The target is an HTH cro/C1-type domain-containing protein.

Target sequence: MVKPTRVTNSIRIIREGAGLTQAELAAQIGVTRQTLIAIEQGKYSPSLELAFQIARVFAVGLDDIFQYPADPSAKERS

Starting antibody Fv, numbered sequentially along each chain: VH: EVQLQQSGAELVKPGASVKLSCTASGFTISKSMIHWVKQRPEQGLEWIGRIFLIIGNTKYDPKFQGKATITADTSSNTAYLQLSSLTSEDTAVYYCARGLSLTYWGQGTTLTVSS VL: DIVLTQSQKFMSTSVGDRVSVTCKASQNIGNRLAWYQQKPGQSPKALIYSASTRQSGVPDRFTGSGSGTDFTLTISNVQSEDLAEYFCQQNSFYTVTFGGGTKLEIK

This is the structural model for those sequences.
């Protein structure tokens, strides 16, 4: 019953650009390294609290890190 | 090996502007977080700001808004700090540093503002 | 702004001693505190990040502790080469701030 998340993220490239290992970021946000790896790979979305904690580590906005892609059908034309 | 090579010492007059450089080797500046830090002997270390080209933004300490402009040139792999309307208070050593935790530091550039 | 206060500006100790450098944050910053060593005429060198995690190549005699608002850098078995100024630094918000520094003199 668990479905893949549609949320995508740029955590890996932002983390590498900031000079952090996976273990270092995981420690700063209070998760295991394996949990962070799963989040980076898009296997599931972090909680809203954790998403804000990740953004705060890098001093960026949520939408710098996380995206919800538009449907291919272009139904978000407005 | 990761290195940050900063431009040489500058002696400038009050009211002028100066542009300090920080050239990266062993990594790509367009994929890195680069900070600028000011140091005066009696005031310690003061964070000026940082550039993070991956997300296309620059952040400054409010004390340096309007004083400092941080830019980068990806073709030369170089970050810049421009300081405007120089006064004696701008006399300091200026460092660039890489990473969220400022792990790698340049050697520093001495700026002297004197009439 | 988050203010980091290093209440002792100057400390004197002897080789072999244990010394503690303190840093107090004006508000809770969790564990998002780093320590730097700056020897005379040199750039700062990173020692500790995340309050207690030692940077690679830093001797075991340097330990960081604390969380929230009160942080300590402890240098055990002080060596003559530990003559330096020590700074704390926080990055838990959009800006980075540094403590005022503590100069360690070795007798």
């Amino acid at each position: 019953m668990v479905k893949p998340t549609r949320v995508t993220n740029s955590i890996r490239i932002i983390r590498e650009g900031a000079g952090l290992t996976q273990a270092e970021l995981a420690a700063q946000i209070g998760v295991t390294r394996q949990t962070l790896i799963a989040i980076e790979q898009g296997k599931y979305s972090p909680s809203l609290e954790l998403a804000f904690q990740i953004a705060r580590v890098f001093a960026v906005g949520l939408d710098d890190i996380f995206q919800y892609p538009a449907d291919p059908s272009a139904k978000e034309r407005s | 090996e990761v290195q940050l090579q900063q431009s040489g010492a500058e002696l400038v007059k009050p009211g002028a502007s100066v542009k300090l450089s920080c050239t990266a080797s062993g990594f790509t500046i367009s994929k890195s977080m680069i900070h600028w830090v000011k140091q005066r002997p009696e005031q310690g270390l003061e964070w000026i700001g940082r550039i993070f080209l991956i997300i296309g933004n620059t952040k400054y300490d409010p004390k340096f808004q309007g004083k400092a402009t941080i830019t980068a040139d990806t073709s030369s792999n170089t970050a810049y700090l421009q300081l405007s309307s120089l006064t004696s208070e701008d006399t300091a050593v200026y460092y660039c540093a890489r990473g969220l935790s400022l792990t790698y530091w340049g050697q520093g550039t001495t700026l002297t503002v004197s009439s | 702004d988050i203010v980091l206060t290093q209440s002792q500006k100057f400390m004197s100790t002897s080789v072999g001693d244990r010394v503690s450098v303190t840093c107090k944050a004006s508000q809770n910053i969790g564990n998002r505190l780093a320590w730097y060593q700056q020897k005379p005429g040199q750039s700062p060198k990173a020692l500790i990040y995340s309050a207690s995690t030692r940077q690679s190549g830093v001797p075991d005699r340097f330990t960081g502790s604390g969380s929230g608002t009160d942080f300590t850098l402890t240098i055990s078995n002080v060596q003559s080469e530990d003559l330096a100024e020590y700074f704390c630094q926080q990055n838990s918000f959009y800006t980075v701030t540094f403590g005022g520094g503590t100069k360690l003199e070795i007798k």

Every structure and binding effect described here is a computed prediction rather than a measurement.

Problem 1. Heavy-chain T58, in CDR-H2, has no lasting contact with the target. How does T58I compare with the starting design, our initial reference?

Solution. It ranks better and becomes the reference. The isoleucine also stays off the target, and light-chain S92 loses a backbone hydrogen bond to target R56, so the contacts do not explain the gain.

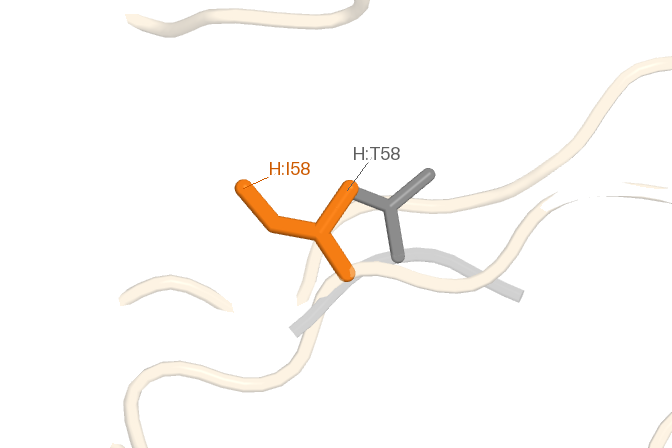
Heavy-chain T58I has no target residue near enough to draw; close-ups show old side chains in gray, new ones in orange and target residues in blue. Only one of the repeated predictions is pictured each time, with dashes for its possible hydrogen bonds; the text counts only contacts that most of the models share.

Problem 2. Light-chain F93, in CDR-L3, grazes target R56 and A59. What does F93V do?

Solution. Predicted binding is stronger, and the substitution is kept. Valine only brushes target A59. The aromatic ring appears dispensable, though no new contact accounts for the improvement.

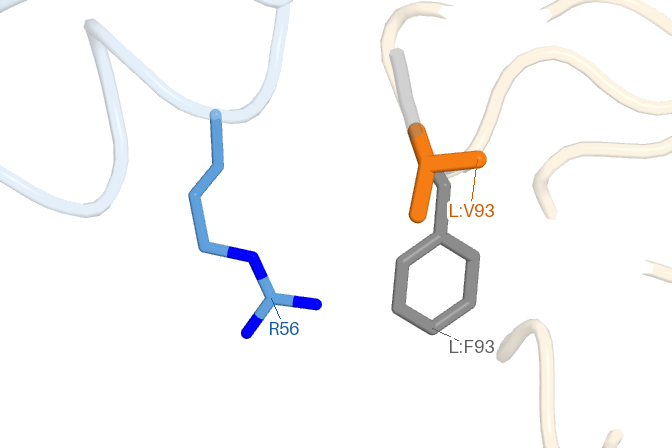
Light-chain F93V is shown with target R56.

Problem 3. Heavy-chain K31 grazes target G17, F52 rests against target I14 and G17, and N57 hydrogen-bonds to target D64. What follows from combining K31R, F52L and N57S?

Solution. The variant ranks worse and is dropped. Heavy-chain R31 skims target I13, E16 and G17, L52 retains only I14, and S57 approaches V60 and D64 without the hydrogen bond. Heavy-chain R50 also loses its bond to the target F58 backbone. Less cover over the helix and lost hydrogen bonds are plausible costs, but the substitutions cannot be judged separately.

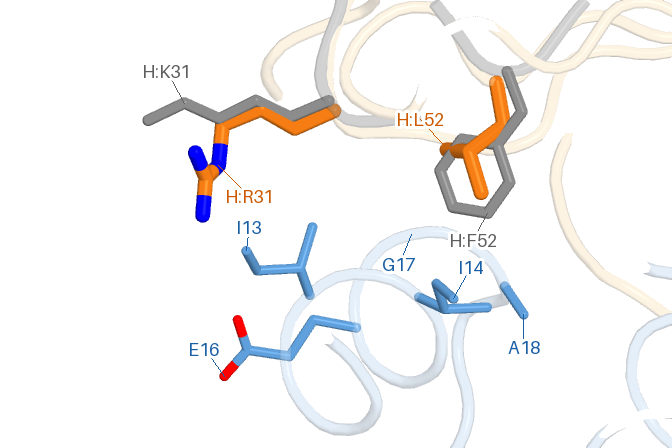
Heavy-chain F52L and K31R appear with target I13, I14, E16, G17 and A18.

Problem 4. Heavy-chain L100, in CDR-H3, makes a backbone hydrogen bond with target A18 and nestles among A18, L20, V57 and F58. Light-chain S50 and Y94 lightly touch target Q28 and A59, respectively. How does heavy-chain L100V fare alongside light-chain S50F and Y94R?

Solution. The ranking is about level, so the reference stands. Heavy-chain V100 keeps the backbone bond but no longer reaches target V57. Light-chain F50 lies against target L20 and Q28, N31 gains a bond to Q28, and R94 skims A59, V60 and G61. Meanwhile, heavy-chain M33 loses its packing with target A18, and R50 its bond to F58. Gains and losses may cancel.

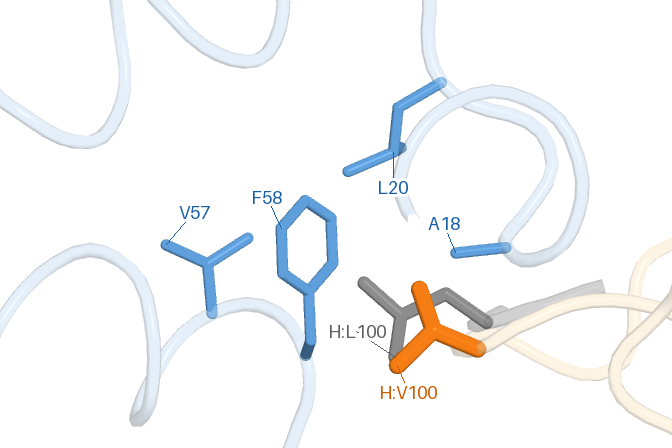
Heavy-chain L100V is drawn with target A18, L20, V57 and F58.

Problem 5. Light-chain Y94 makes only glancing contact with target A59. What happens with Y94I alone?

Solution. Predicted binding is essentially unchanged, and the substitution is not kept. Isoleucine settles against target A59, a reasonable nonpolar match, but this small contact seems to add little.

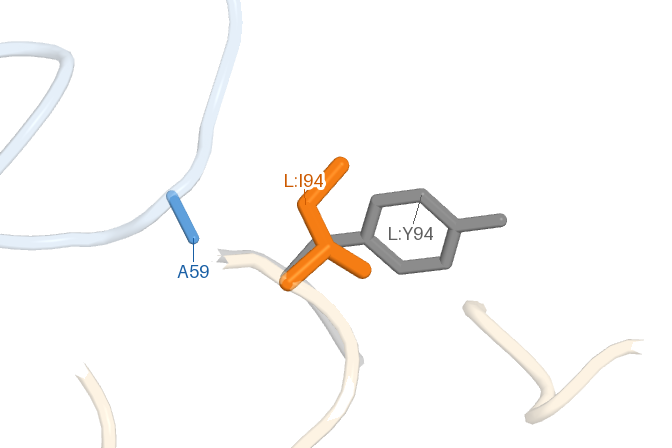
Light-chain Y94I is shown beside target A59.

Problem 6. Heavy-chain I54 leans on target I13, heavy-chain R98 grazes target E16, and light-chain R32 lies against target V57. What comes of heavy-chain I54F and R98H with light-chain R32P?

Solution. By the model, this design is far less likely to bind, and it is discarded. Heavy-chain F54 still meets target I13, H98 skims G17 and G19, and I55 gains packing with V60, but light-chain P32 loses touch with the target. Removing two arginines may weaken attraction to acidic target residues, and proline may distort CDR-L1. Neither cause is isolated.

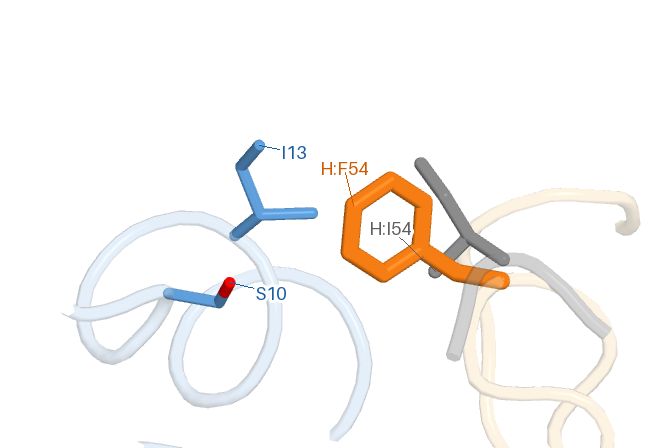
Heavy-chain I54F appears with target S10 and I13.

Problem 7. In the light chain, I29 stays clear of the target, while S92 and Y94 brush target R56 and A59, respectively. What is the effect of I29V, S92Y and Y94L?

Solution. The trio ranks better and becomes the reference. Light-chain Y92 both lies against target R56 and hydrogen-bonds to it, L94 rests on A59, and V29 remains out of contact. Tyrosine suits arginine, offering a broad ring and a polar hydroxyl. That pairing is a plausible contributor, although it is never tested alone.

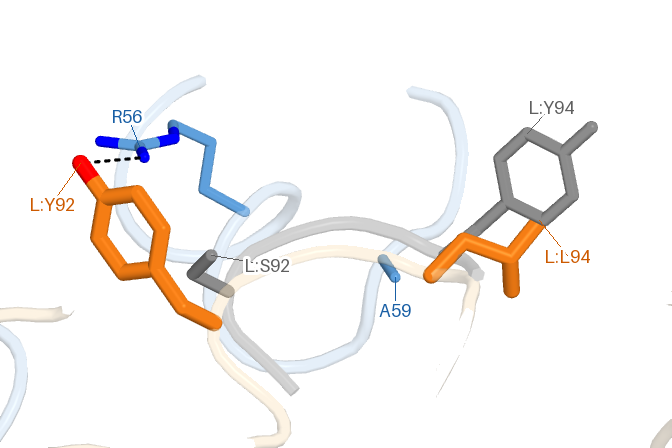
Light-chain S92Y and Y94L are drawn with target R56 and A59.

Problem 8. Heavy-chain G99 grazes target A18, while L100 bonds to the A18 backbone and sits among target L20, V57 and F58. Light-chain N31 brushes target Q28. How do heavy-chain G99L and L100V perform with light-chain N31R?

Solution. Predicted binding is much weaker, so the reference stays. Heavy-chain L99 and light-chain R31 make no lasting contact, and heavy-chain V100 merely skims target A18 and G19. In the light chain, Y49 loses target E24, R32 trades its V57 backbone bond for a salt bridge with E24, and Y92 gains contacts with Q28. Since V100 keeps its backbone bond in round 4, valine alone is an unlikely explanation. Replacing the neighboring glycine may leave CDR-H3 unable to seat itself.

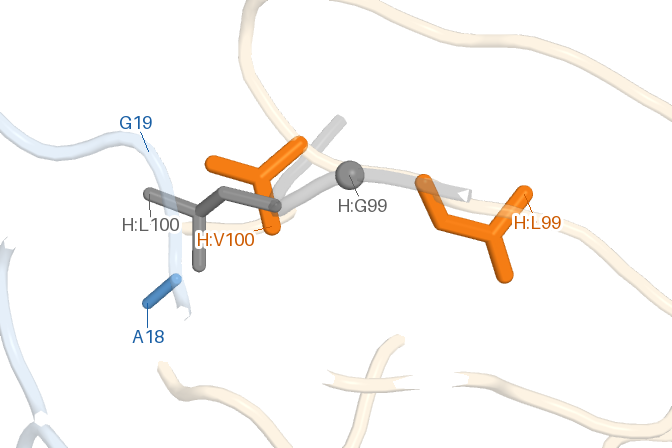
Heavy-chain L100V and G99L are shown with target A18 and G19, with the old binder laid onto the new pose.

Problem 9. Heavy-chain S32, in CDR-H1, just reaches target G17. What does S32A change?

Solution. The design ranks about the same, and serine stays. Alanine makes the same slight contact, suggesting that the hydroxyl contributes little.

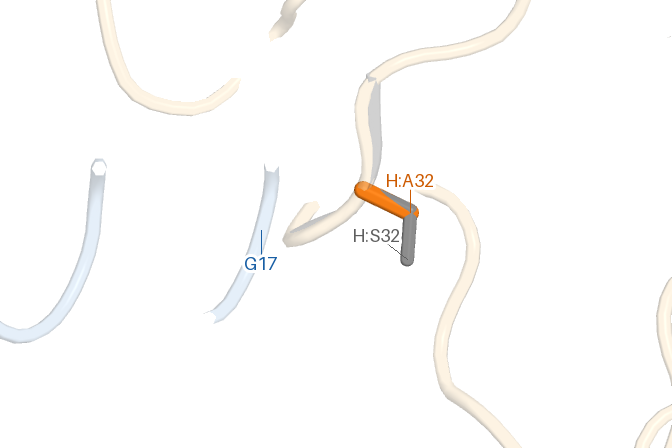
Heavy-chain S32A appears beside target G17.

Problem 10. Starting again from heavy-chain S32 and its light contact with target G17, what does S32T do?

Solution. It ranks far worse and is rejected. The model cannot place this antibody with confidence, so no contacts can be read. Given that alanine is tolerated, threonine's branching may crowd the site or disturb the loop.

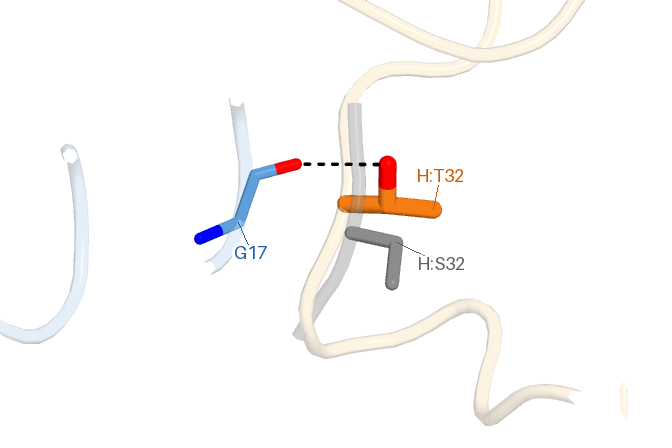
Heavy-chain S32T is drawn with target G17.

Problem 11. In the current reference, heavy-chain N57 only brushes target V60 and D64. How does N57F fare?

Solution. Predicted binding weakens sharply, and asparagine stays. The ring presses against target V60 and D64, while light-chain R32 gains a bond to the R56 backbone and L94 reaches V60. However, heavy-chain R50 loses its bond to target F58, heavy-chain L100 loses L20, and light-chain Y49 loses packing with E24. A bulky ring may shift the interface, and like serine in round 3, it makes no hydrogen bond to target D64.

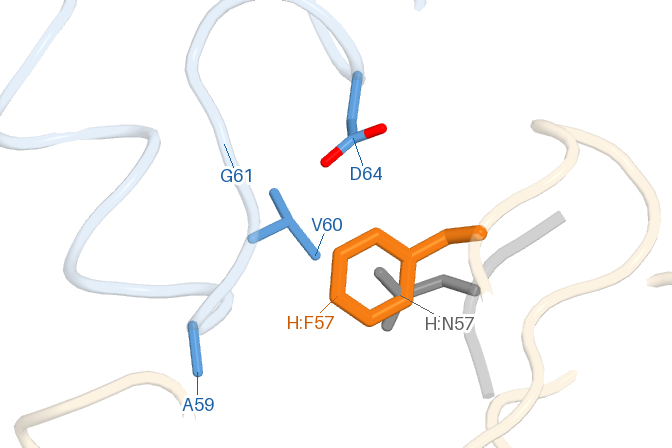
Heavy-chain N57F is shown with target A59, V60, G61 and D64.

Problem 12. Heavy-chain R50 hydrogen-bonds to the backbone of target F58 and A59. What follows from R50G?

Solution. The model finds binding far less likely and gives no reliable placement, so the substitution is dropped. Arginine can donate hydrogen bonds to exposed carbonyls where a helix gives way to a loop. Glycine has no side chain to reach them, which probably removes an anchor.

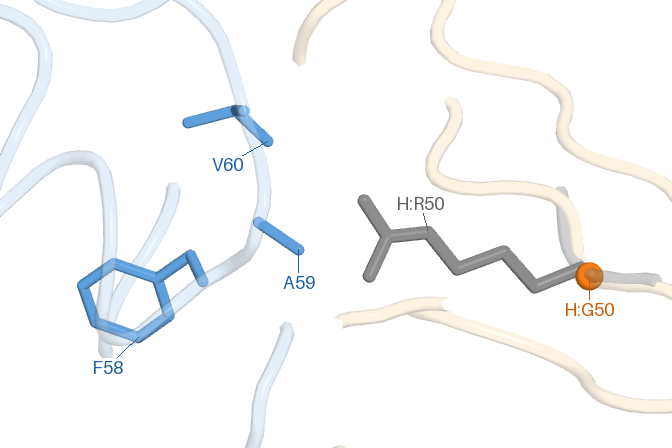
Heavy-chain R50G, laid onto the earlier design's pose, appears with target F58, A59 and V60.

Problem 13. Heavy-chain I34 and L53 and light-chain V93 and T95 all lack persistent target contacts. What results from heavy-chain I34V and L53P with light-chain V93T and T95P?

Solution. This combination ranks better and is carried forward. Only light-chain T93 touches the target, grazing R56. The prolines might steady CDR-H2 and CDR-L3, but the contacts do not explain the gain or single out a substitution.

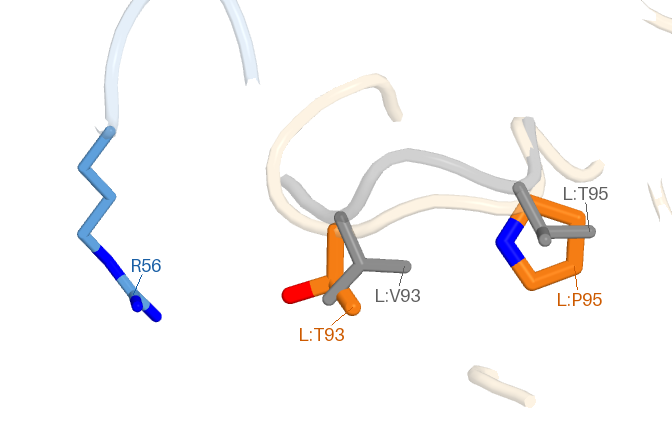
Light-chain V93T and T95P are drawn with target R56.

Problem 14. Heavy-chain M33 makes a backbone hydrogen bond with target G17 and rests on A18, R50 bonds to the target F58 and A59 backbone, and F52 covers target I14 and G17. Light-chain L94 meets target A59. What happens with heavy-chain M33S, R50Y and F52R plus light-chain L94V?

Solution. The variant ranks much worse, adopts a different pose and is set aside. Heavy-chain S33 loses contact, Y50 skims target I13 and G17, and R52 skims I14, V60 and D64. Light-chain V94 now lies against target I13 and E16, with a backbone bond to E16. Changing several central side chains together probably removes the fit that holds the earlier pose.

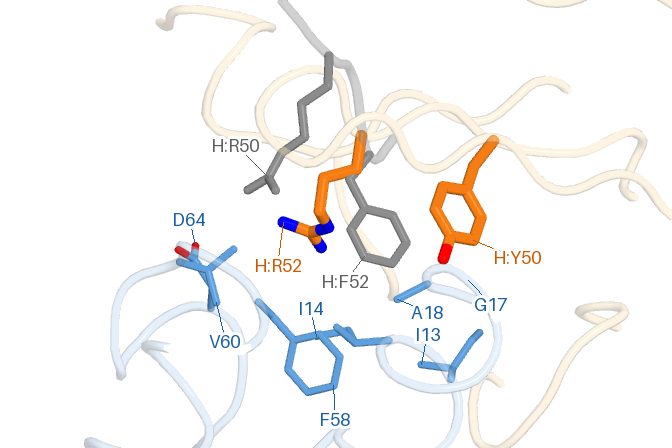
Heavy-chain F52R and R50Y are shown with target I13, I14, G17, A18, F58, V60 and D64.

Problem 15. Heavy-chain M33 and F52 together cover target I14, G17 and A18. Light-chain Y49, a framework residue, lies against target E24 and hydrogen-bonds to it. How do heavy-chain M33K and F52G fare with light-chain Y49T?

Solution. Predicted binding is far weaker, with no dependable pose, and the reference holds. Putting a charge beside a nonpolar patch and removing both rings could each be costly, but their shares are unknown.

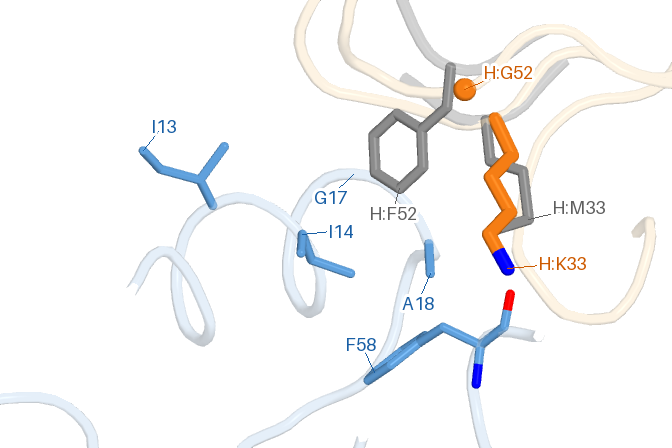
Heavy-chain M33K and F52G, laid onto the earlier design's pose, appear with target I13, I14, G17, A18 and F58.

The best design comes from round 13. It ranks far better than the start and has a confidently predicted interface. It carries heavy-chain I34V, L53P and T58I, and light-chain I29V, S92Y, F93T, Y94L and T95P.

Final sequence: VH: EVQLQQSGAELVKPGASVKLSCTASGFTISKSMVHWVKQRPEQGLEWIGRIFPIIGNIKYDPKFQGKATITADTSSNTAYLQLSSLTSEDTAVYYCARGLSLTYWGQGTTLTVSS VL: DIVLTQSQKFMSTSVGDRVSVTCKASQNVGNRLAWYQQKPGQSPKALIYSASTRQSGVPDRFTGSGSGTDFTLTISNVQSEDLAEYFCQQNYTLPVTFGGGTKLEIK

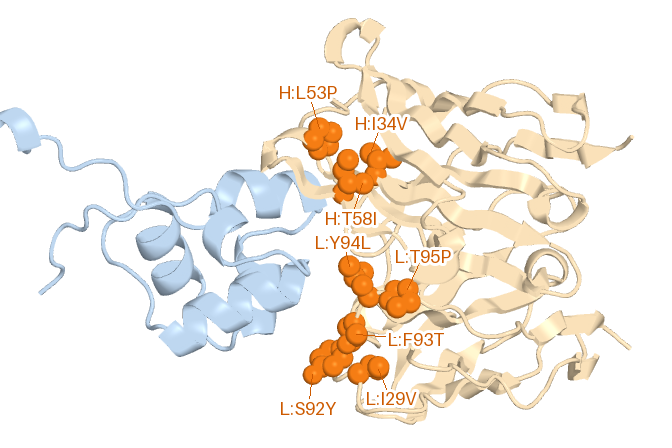
The final complex shows the target in pale blue, the binder in pale orange and side chains that differ from the start as orange spheres.

For this target, the predictions favor nonpolar cover over helical I13, I14, G17 and A18, supplied by heavy-chain M33, F52, I54 and I55. Heavy-chain L100 extends that cover to target L20 and F58, and the backbones of M33 and L100 bond to target G17 and A18. Polar partners surround this patch: heavy-chain R50 for the target F58 and A59 backbone, heavy-chain N57 for D64, and light-chain N31, R32, Y49 and Y92 for Q28, the V57 backbone, E24 and R56, respectively. Light-chain 94 accepts an aliphatic side chain against target A59.

The clearest things to avoid, all in the heavy chain, are removing the R50 side chain, placing phenylalanine at 57, and putting threonine at 32, where serine or alanine fits. Evidence for preserving heavy-chain M33, F52 and G99 and light-chain R32 and Y49 is less direct, since each changes only in combination. Added contact alone does not ensure stronger predicted binding, and several gains come from loop positions that scarcely meet the target.